A histidine sat on one helix of our target, a bacterial four-helix bundle protein, offering a ring that could either pack against a partner or hydrogen-bond to it. Beside it lay a hydrophobic patch, bordered on the far side by a row of acidic side chains.

Here is the target's sequence: MNENKRKFDLEDRFVDYTCRMIDVVEALPNTRAGNYIAGQLIKSCHSPTFNYGEAQAAESKNDFIHKMGVVLKELKECRTALKIIIKKELIKPVSKITDIFKETEELIAIIAKSINTAKNNKNASKP

And here is the 64-residue minibinder we started from: EKKQSKRAARYAKKLKRIVKRFEKNGQLSKKDVKKIQKKIAKNGYASLRGLLKVFRLVWKLLQN

This is the structural model for those sequences.
Amino acid sequence: MNENKRKFDLEDRFVDYTCRMIDVVEALPNTRAGNYIAGQLIKSCHSPTFNYGEAQAAESKNDFIHKMGVVLKELKECRTALKIIIKKELIKPVSKITDIFKETEELIAIIAKSINTAKNNKNASKP
Amino acid sequence: EKKQSKRAARYAKKLKRIVKRFEKNGQLSKKDVKKIQKKIAKNGYASLRGLLKVFRLVWKLLQN
């Protein structure tokens, strides 16, 4: 099993995600709406990456589930900001955003599945 | 490592521009911007992990 390789790849994938979100922040217009979203994104873009790293050092399954829950919440906040950018056309063309939006949704799915797996293992005797 | 260091330097420069934009727009004080720039110089150019430490400082300063 390539557990170590998979773990390393996802951590690097989150670091890449933060970088790509920096590009989004830089592309936002210097308007009230653009600056508000830029502030929200700069706050939230590193947090999934940081909290994912913290979850890998979790001391218990309950601690892991909690920390991964924070990752999921912050990814969903990033997705909401990206939805606003797309809907309000704050970055043009929208094609600059579609790839990072897809990556955000993929990361959400991965983290949600990891949380569900950990919860099921915690309750393994009683499905 | 050398590939991640070059990427870190590129994104550190981008973050410097963003932080100066936040200063101009009143989202960060001049004092806070100087603090962030020192953190970038110390931690942000060598590795992406170091750059993440800079983001934590920016997050903290933007909360107020």

That histidine was H46, and the binder's third helix lay across it. The binder's first helix followed the target's acidic D16, D23 and E26, and both helices reached the target's hydrophobic I22 and I42. All the structures and outcomes here were computed rather than measured, so any of them may be mistaken. A script chose the substitutions, making each mutant from the best design so far, which I'll call the baseline.

## Mutant 1: K14R

K14R, in the binder's first helix, scored below the baseline. The lysine had packed against the target's I22 and E26 and formed salt bridges with D23 and E26. Arginine kept only the bridge to D23. The charge was the same, so its broader tip probably fitted less well between those acids. The lysine stayed.

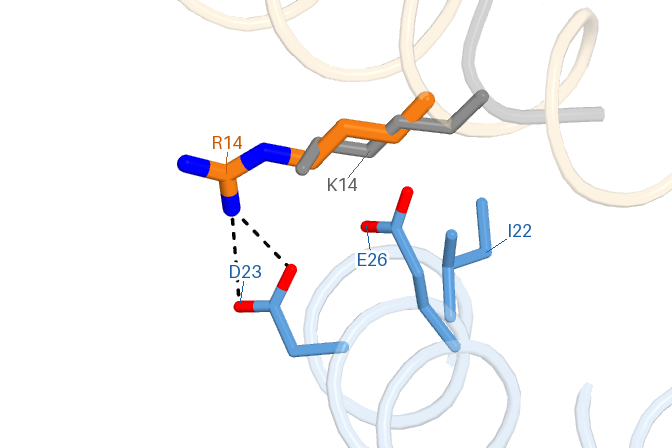
K14R, with the old side chain in gray, the new one in orange, and the target's I22, D23 and E26 in blue. Each close-up shows one of several predicted models, with close polar atoms joined by dashes; the text follows the consensus of the predictions, so the two can differ.

## Mutant 2: W59L

With W59L, in the third helix, predicted affinity fell sharply. The tryptophan had rested against the target's K43 and H46, and with leucine the binder could no longer be placed reliably. We can infer that the broad ring covered a surface too wide for leucine. Tryptophan was retained.

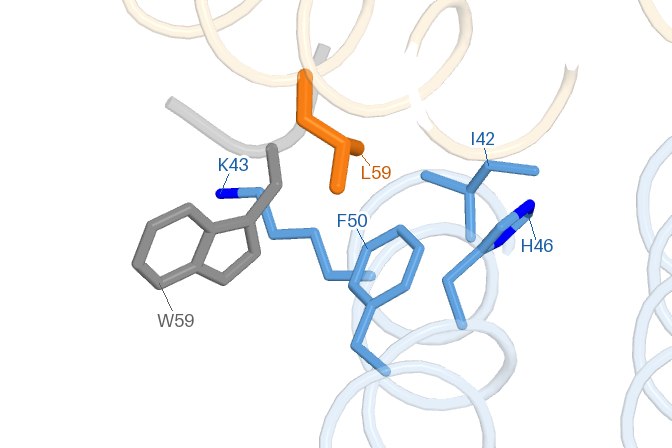
W59L beside the target's I42, K43, H46 and F50.

## Mutant 3: Q27I

Q27I, in the loop after the first helix, ranked about level with the baseline. Glutamine had only grazed the target's N35 and G39, while isoleucine settled against N35. That closer contact brought no evident benefit, and the substitution was not kept.

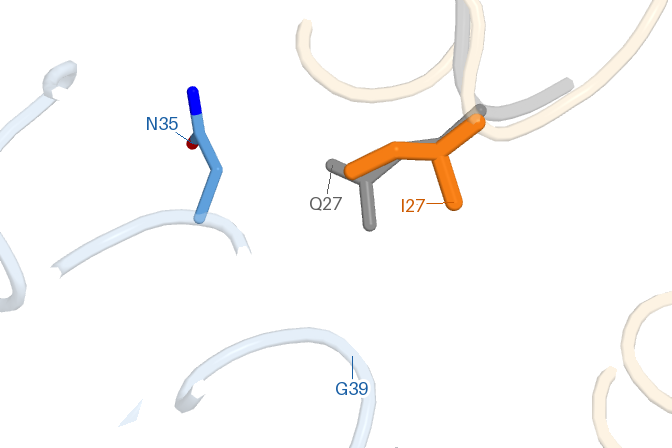
Q27I near the target's N35 and G39.

## Mutant 4: F55E

F55E, in the third helix, was predicted to weaken binding. Phenylalanine had lain against the target's I22, I42, C45 and H46, but glutamate reached only H46. The binder's K14 and L62 lost contacts too. A charge is costly to bury among nonpolar groups, which likely explained the decline, and the baseline stood.

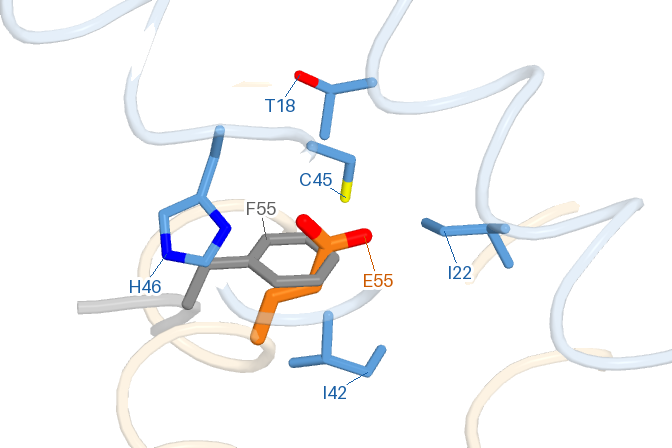
F55E among the target's T18, I22, I42, C45 and H46.

## Mutant 5: F55L

F55L, at the same position, scored far above the baseline and was carried forward. Leucine held on to the target's I22, I42 and H46, though not C45 in this model. Elsewhere, the binder's N25 came against the target's N35, and its L48 left the target's C19. Those small shifts hardly explained so large a gain. Perhaps leucine's shape let the helices seat more comfortably while keeping the patch covered.

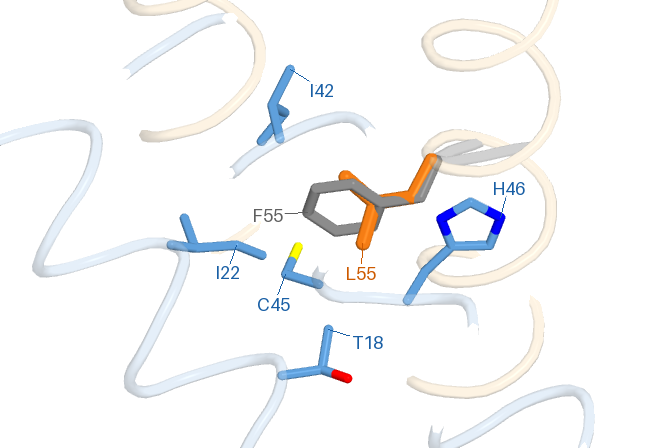
F55L among the target's T18, I22, I42, C45 and H46.

## Mutant 6: Q27Y+L48Y+Q63H

Q27Y+L48Y+Q63H left predicted affinity about where it was. In the binder's loop, Y27 packed against the target's N35, replacing the backbone hydrogen bond that glutamine made in the new baseline. In the third helix, Y48 touched the target's C19 as well as V15, while H63 lost a faint contact with the target's K43. These exchanges may have cancelled out or simply mattered little, and none was adopted.

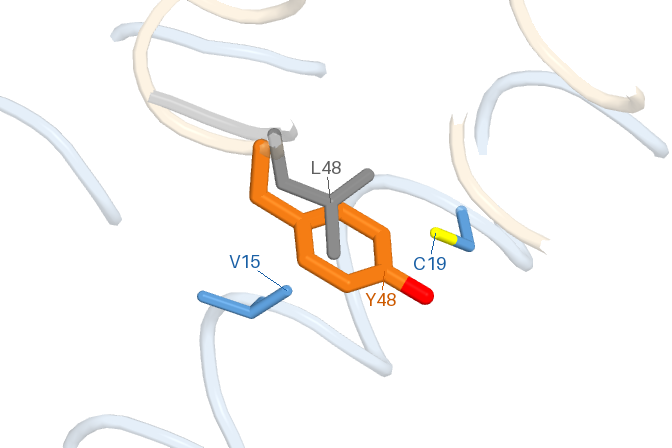
L48Y next to the target's V15 and C19.

## Mutant 7: R7Y

R7Y, early in the first helix, ranked lower than the baseline. Arginine had formed a salt bridge with the target's D16 and leaned on C19, whereas tyrosine found no lasting partner. This end of the acidic row seemed to call for a flexible, positive side chain, and arginine remained.

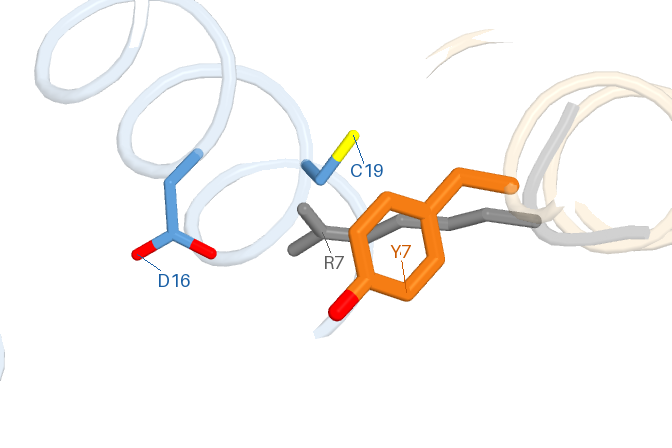
R7Y with the target's D16 and C19.

## Mutant 8: Y11L

Predicted affinity fell with Y11L, one turn along the same helix. Leucine preserved the packing against the target's C19 and I22 but lost tyrosine's contact with D23, including a hydrogen bond. The binder's K14 also lost its bridge to the target's E26. Hydrophobic contact alone was apparently not enough here, and the mutant was dropped.

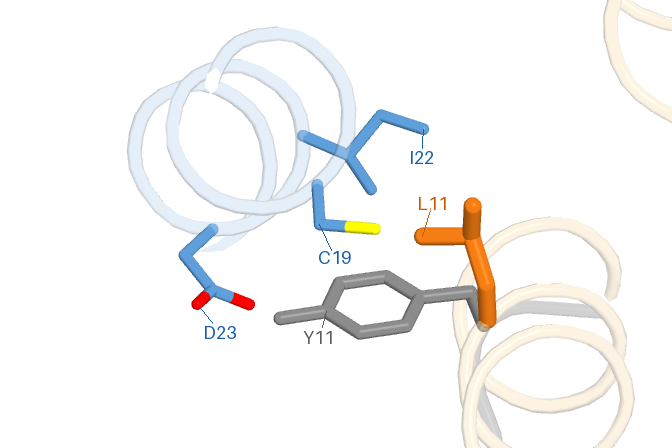
Y11L beside the target's C19, I22 and D23.

## Mutant 9: Y11K+R17N+L48E

Y11K+R17N+L48E scored far below the baseline and was discarded. The binder's K11 made a salt bridge to the target's D23 but gave up I22. Its N17 barely reached the target's E26, with which arginine had formed a salt bridge, and its E48 shifted from the target's V15 to C19. The new ion pair evidently did not make up for the rest, although we could not assign the loss to any one substitution.

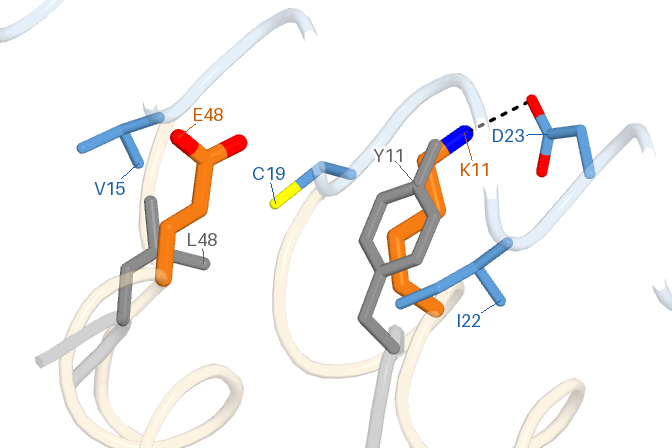
Y11K and L48E with the target's V15, C19, I22 and D23.

## Mutant 10: L62M

Predicted affinity rose with L62M, near the end of the third helix, and this mutant became the baseline. Methionine lay against the target's I42 and K43, just as leucine had, so the contacts did not explain the gain. Its longer, unbranched chain may have followed that surface more closely.

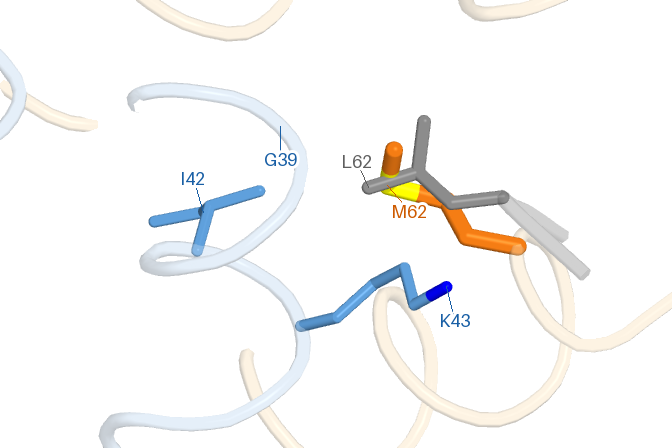
L62M beside the target's G39, I42 and K43.

## Mutant 11: R17N+I18H+R56A

R17N+I18H+R56A was predicted to weaken binding greatly, and no dependable model of the complex emerged. In the baseline, the binder's R17 had paired with the target's E26, its I18 had nestled against the target's V25, E26 and I42, and its R56 had lain along the target's H46 and F50. Disturbing both helices probably removed too much support, though the individual effects could not be separated. Nothing was kept.

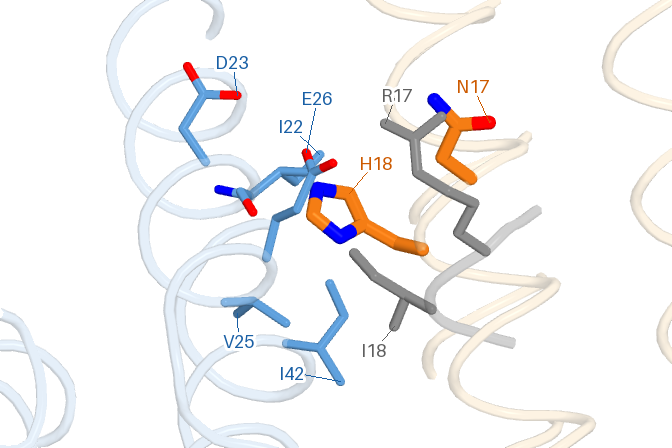
I18H and R17N with the target's I22, D23, V25, E26 and I42.

## Mutant 12: K2P+R7K+N43E

K2P+R7K+N43E ranked higher, and all three substitutions entered the baseline. The binder's K7 reproduced arginine's salt bridge to the target's D16 and its packing against C19. Binder positions 2 and 43, in the first and second helices, had no stable contact with the target before or after. The contacts therefore offered no reason for the improvement.

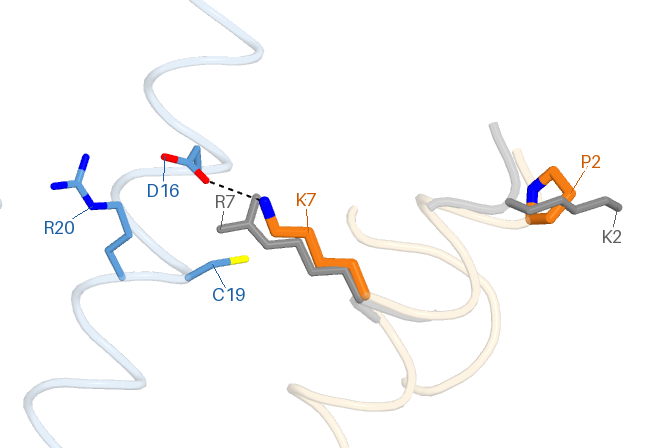
R7K and K2P with the target's D16, C19 and R20.

## Mutant 13: Y11F

With Y11F, predicted affinity fell steeply. Phenylalanine lacked only the hydroxyl and still touched the target's C19 and I22, but the packing and hydrogen bond with D23 vanished. The binder's K14 again lost its bridge to the target's E26, and a new bridge from its R49 to the target's E11 did not compensate. Together with Y11L, this pointed to the hydroxyl as an important link to the acidic row. Tyrosine stayed.

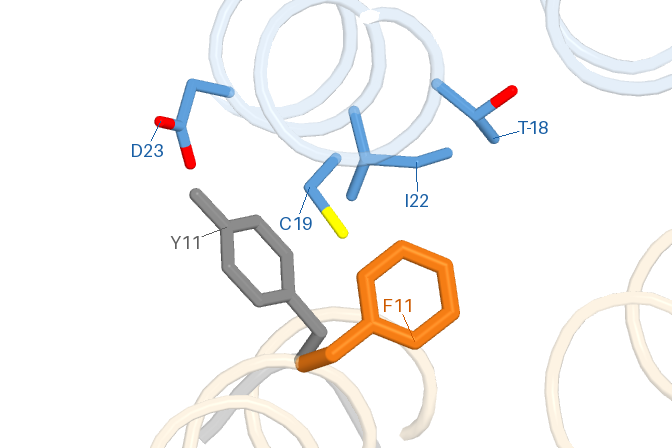
Y11F beside the target's T18, C19, I22 and D23.

## Mutant 14: L55I

L55I scored below the baseline, in which leucine now touched the target's I22, I42, C45 and H46. Isoleucine kept only I22 and H46, and the binder's I18 also came away from the target's I42. Because the two side chains are isomers, shape was the likely cause, with isoleucine branching closer to the backbone. Leucine kept its place.

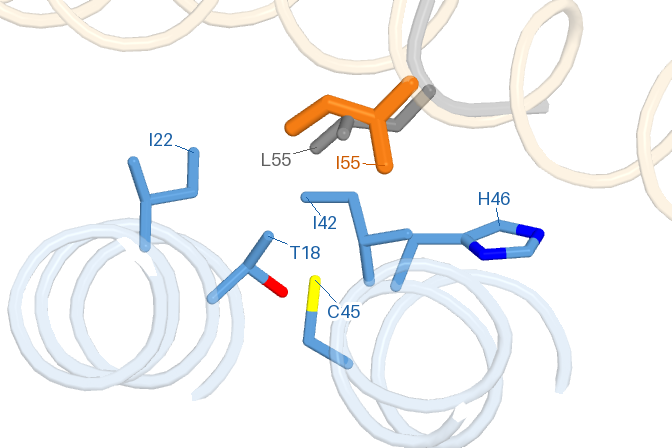
L55I among the target's T18, I22, I42, C45 and H46.

## Mutant 15: K14I+Q27D+L48S

K14I+Q27D+L48S ranked far lower and was set aside. The binder's I14 packed against the target's I22 and E26 but could not form lysine's salt bridges, although the binder's R10 picked up the target's D23. In the loop, D27 lost the hydrogen bond to the backbone of the target's N35, and the binder's small S48 scarcely brushed the target's V15. Any of these losses could have contributed.

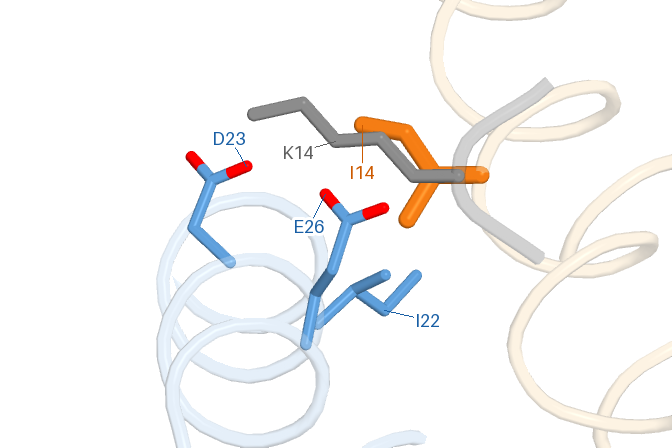
K14I with the target's I22, D23 and E26.

## Mutant 16: K7R

K7R, which restored the original residue, scored about the same as the baseline. Arginine kept the salt bridge to the target's D16 and packed against that residue instead of C19. Either positive side chain seemed to serve, suggesting that the gain in mutant 12 owed more to K2P, N43E or both. Lysine remained.

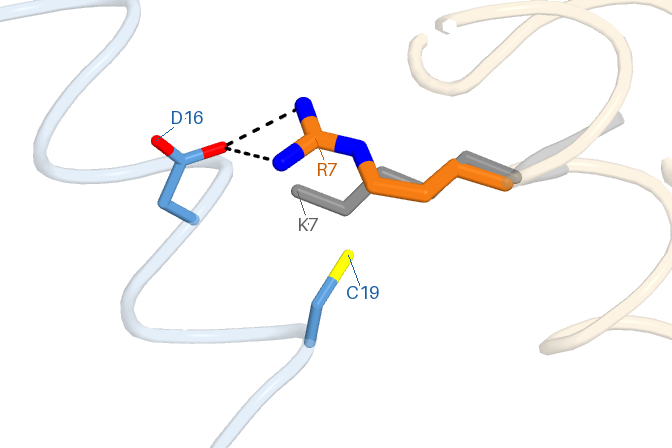
K7R near the target's D16 and C19.

## Mutant 17: L15M+R21Y+L55K

L15M+R21Y+L55K ranked far below the baseline and was rejected, with the binder's position left uncertain. Beforehand, the binder's L15 had touched the target's I42, and its R21 had hydrogen-bonded to the target's N35 and to the backbone of L28 and P29. Its L55 had covered the hydrophobic patch. A charge there plausibly hurt, as with F55E, but the other substitutions may have mattered as much.

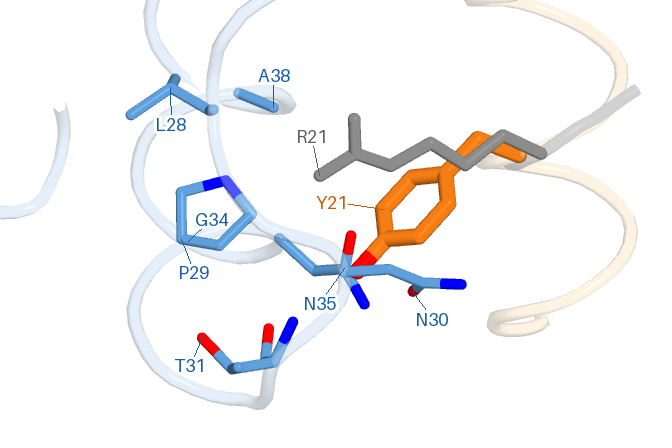
R21Y, laid onto the earlier design's pose, with target residues including L28, P29, N30 and N35.

## What this target wanted

The best design was mutant 12, which carried K2P+R7K+N43E+F55L+L62M relative to the start. It ranked far higher than the starting design, and its interface was modelled with confidence.

Its sequence was: EPKQSKKAARYAKKLKRIVKRFEKNGQLSKKDVKKIQKKIAKEGYASLRGLLKVLRLVWKLMQN

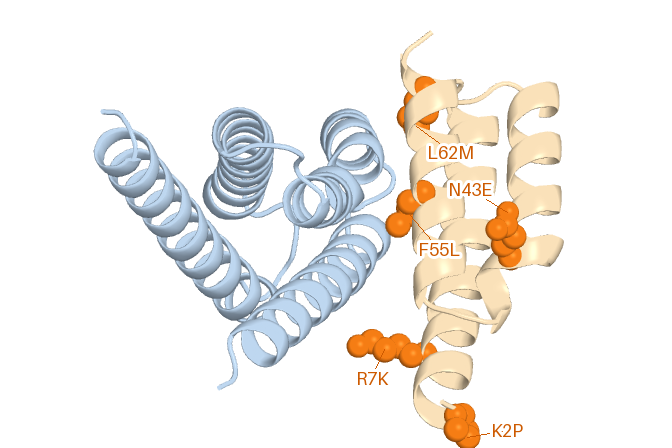
The whole final complex, with the target in pale blue, the binder in pale orange, and side chains that differ from the start as orange spheres.

Along the binder's first helix, the predictions favored partners for the target's acidic row: lysine or arginine at position 7 for D16, tyrosine with its hydroxyl at 11 for D23, and lysine at 14 for D23 and E26. The binder's R17, I18 and R21 extended that face with a salt bridge, hydrophobic packing and hydrogen bonds, respectively, though they were changed only in combinations.

Along the third helix, the predictions favored closely fitting nonpolar side chains: leucine at 55 over the target's I22, I42 and H46, tryptophan at 59 against its K43 and H46, and methionine at 62 against its I42 and K43. Extra packing from binder positions 27 and 48 brought no clear gain. The things to avoid in the binder were a charge, an aromatic ring or isoleucine's early branch at 55, a smaller side chain such as leucine at 59, and substitutions that broke its polar links to the target's acidic row.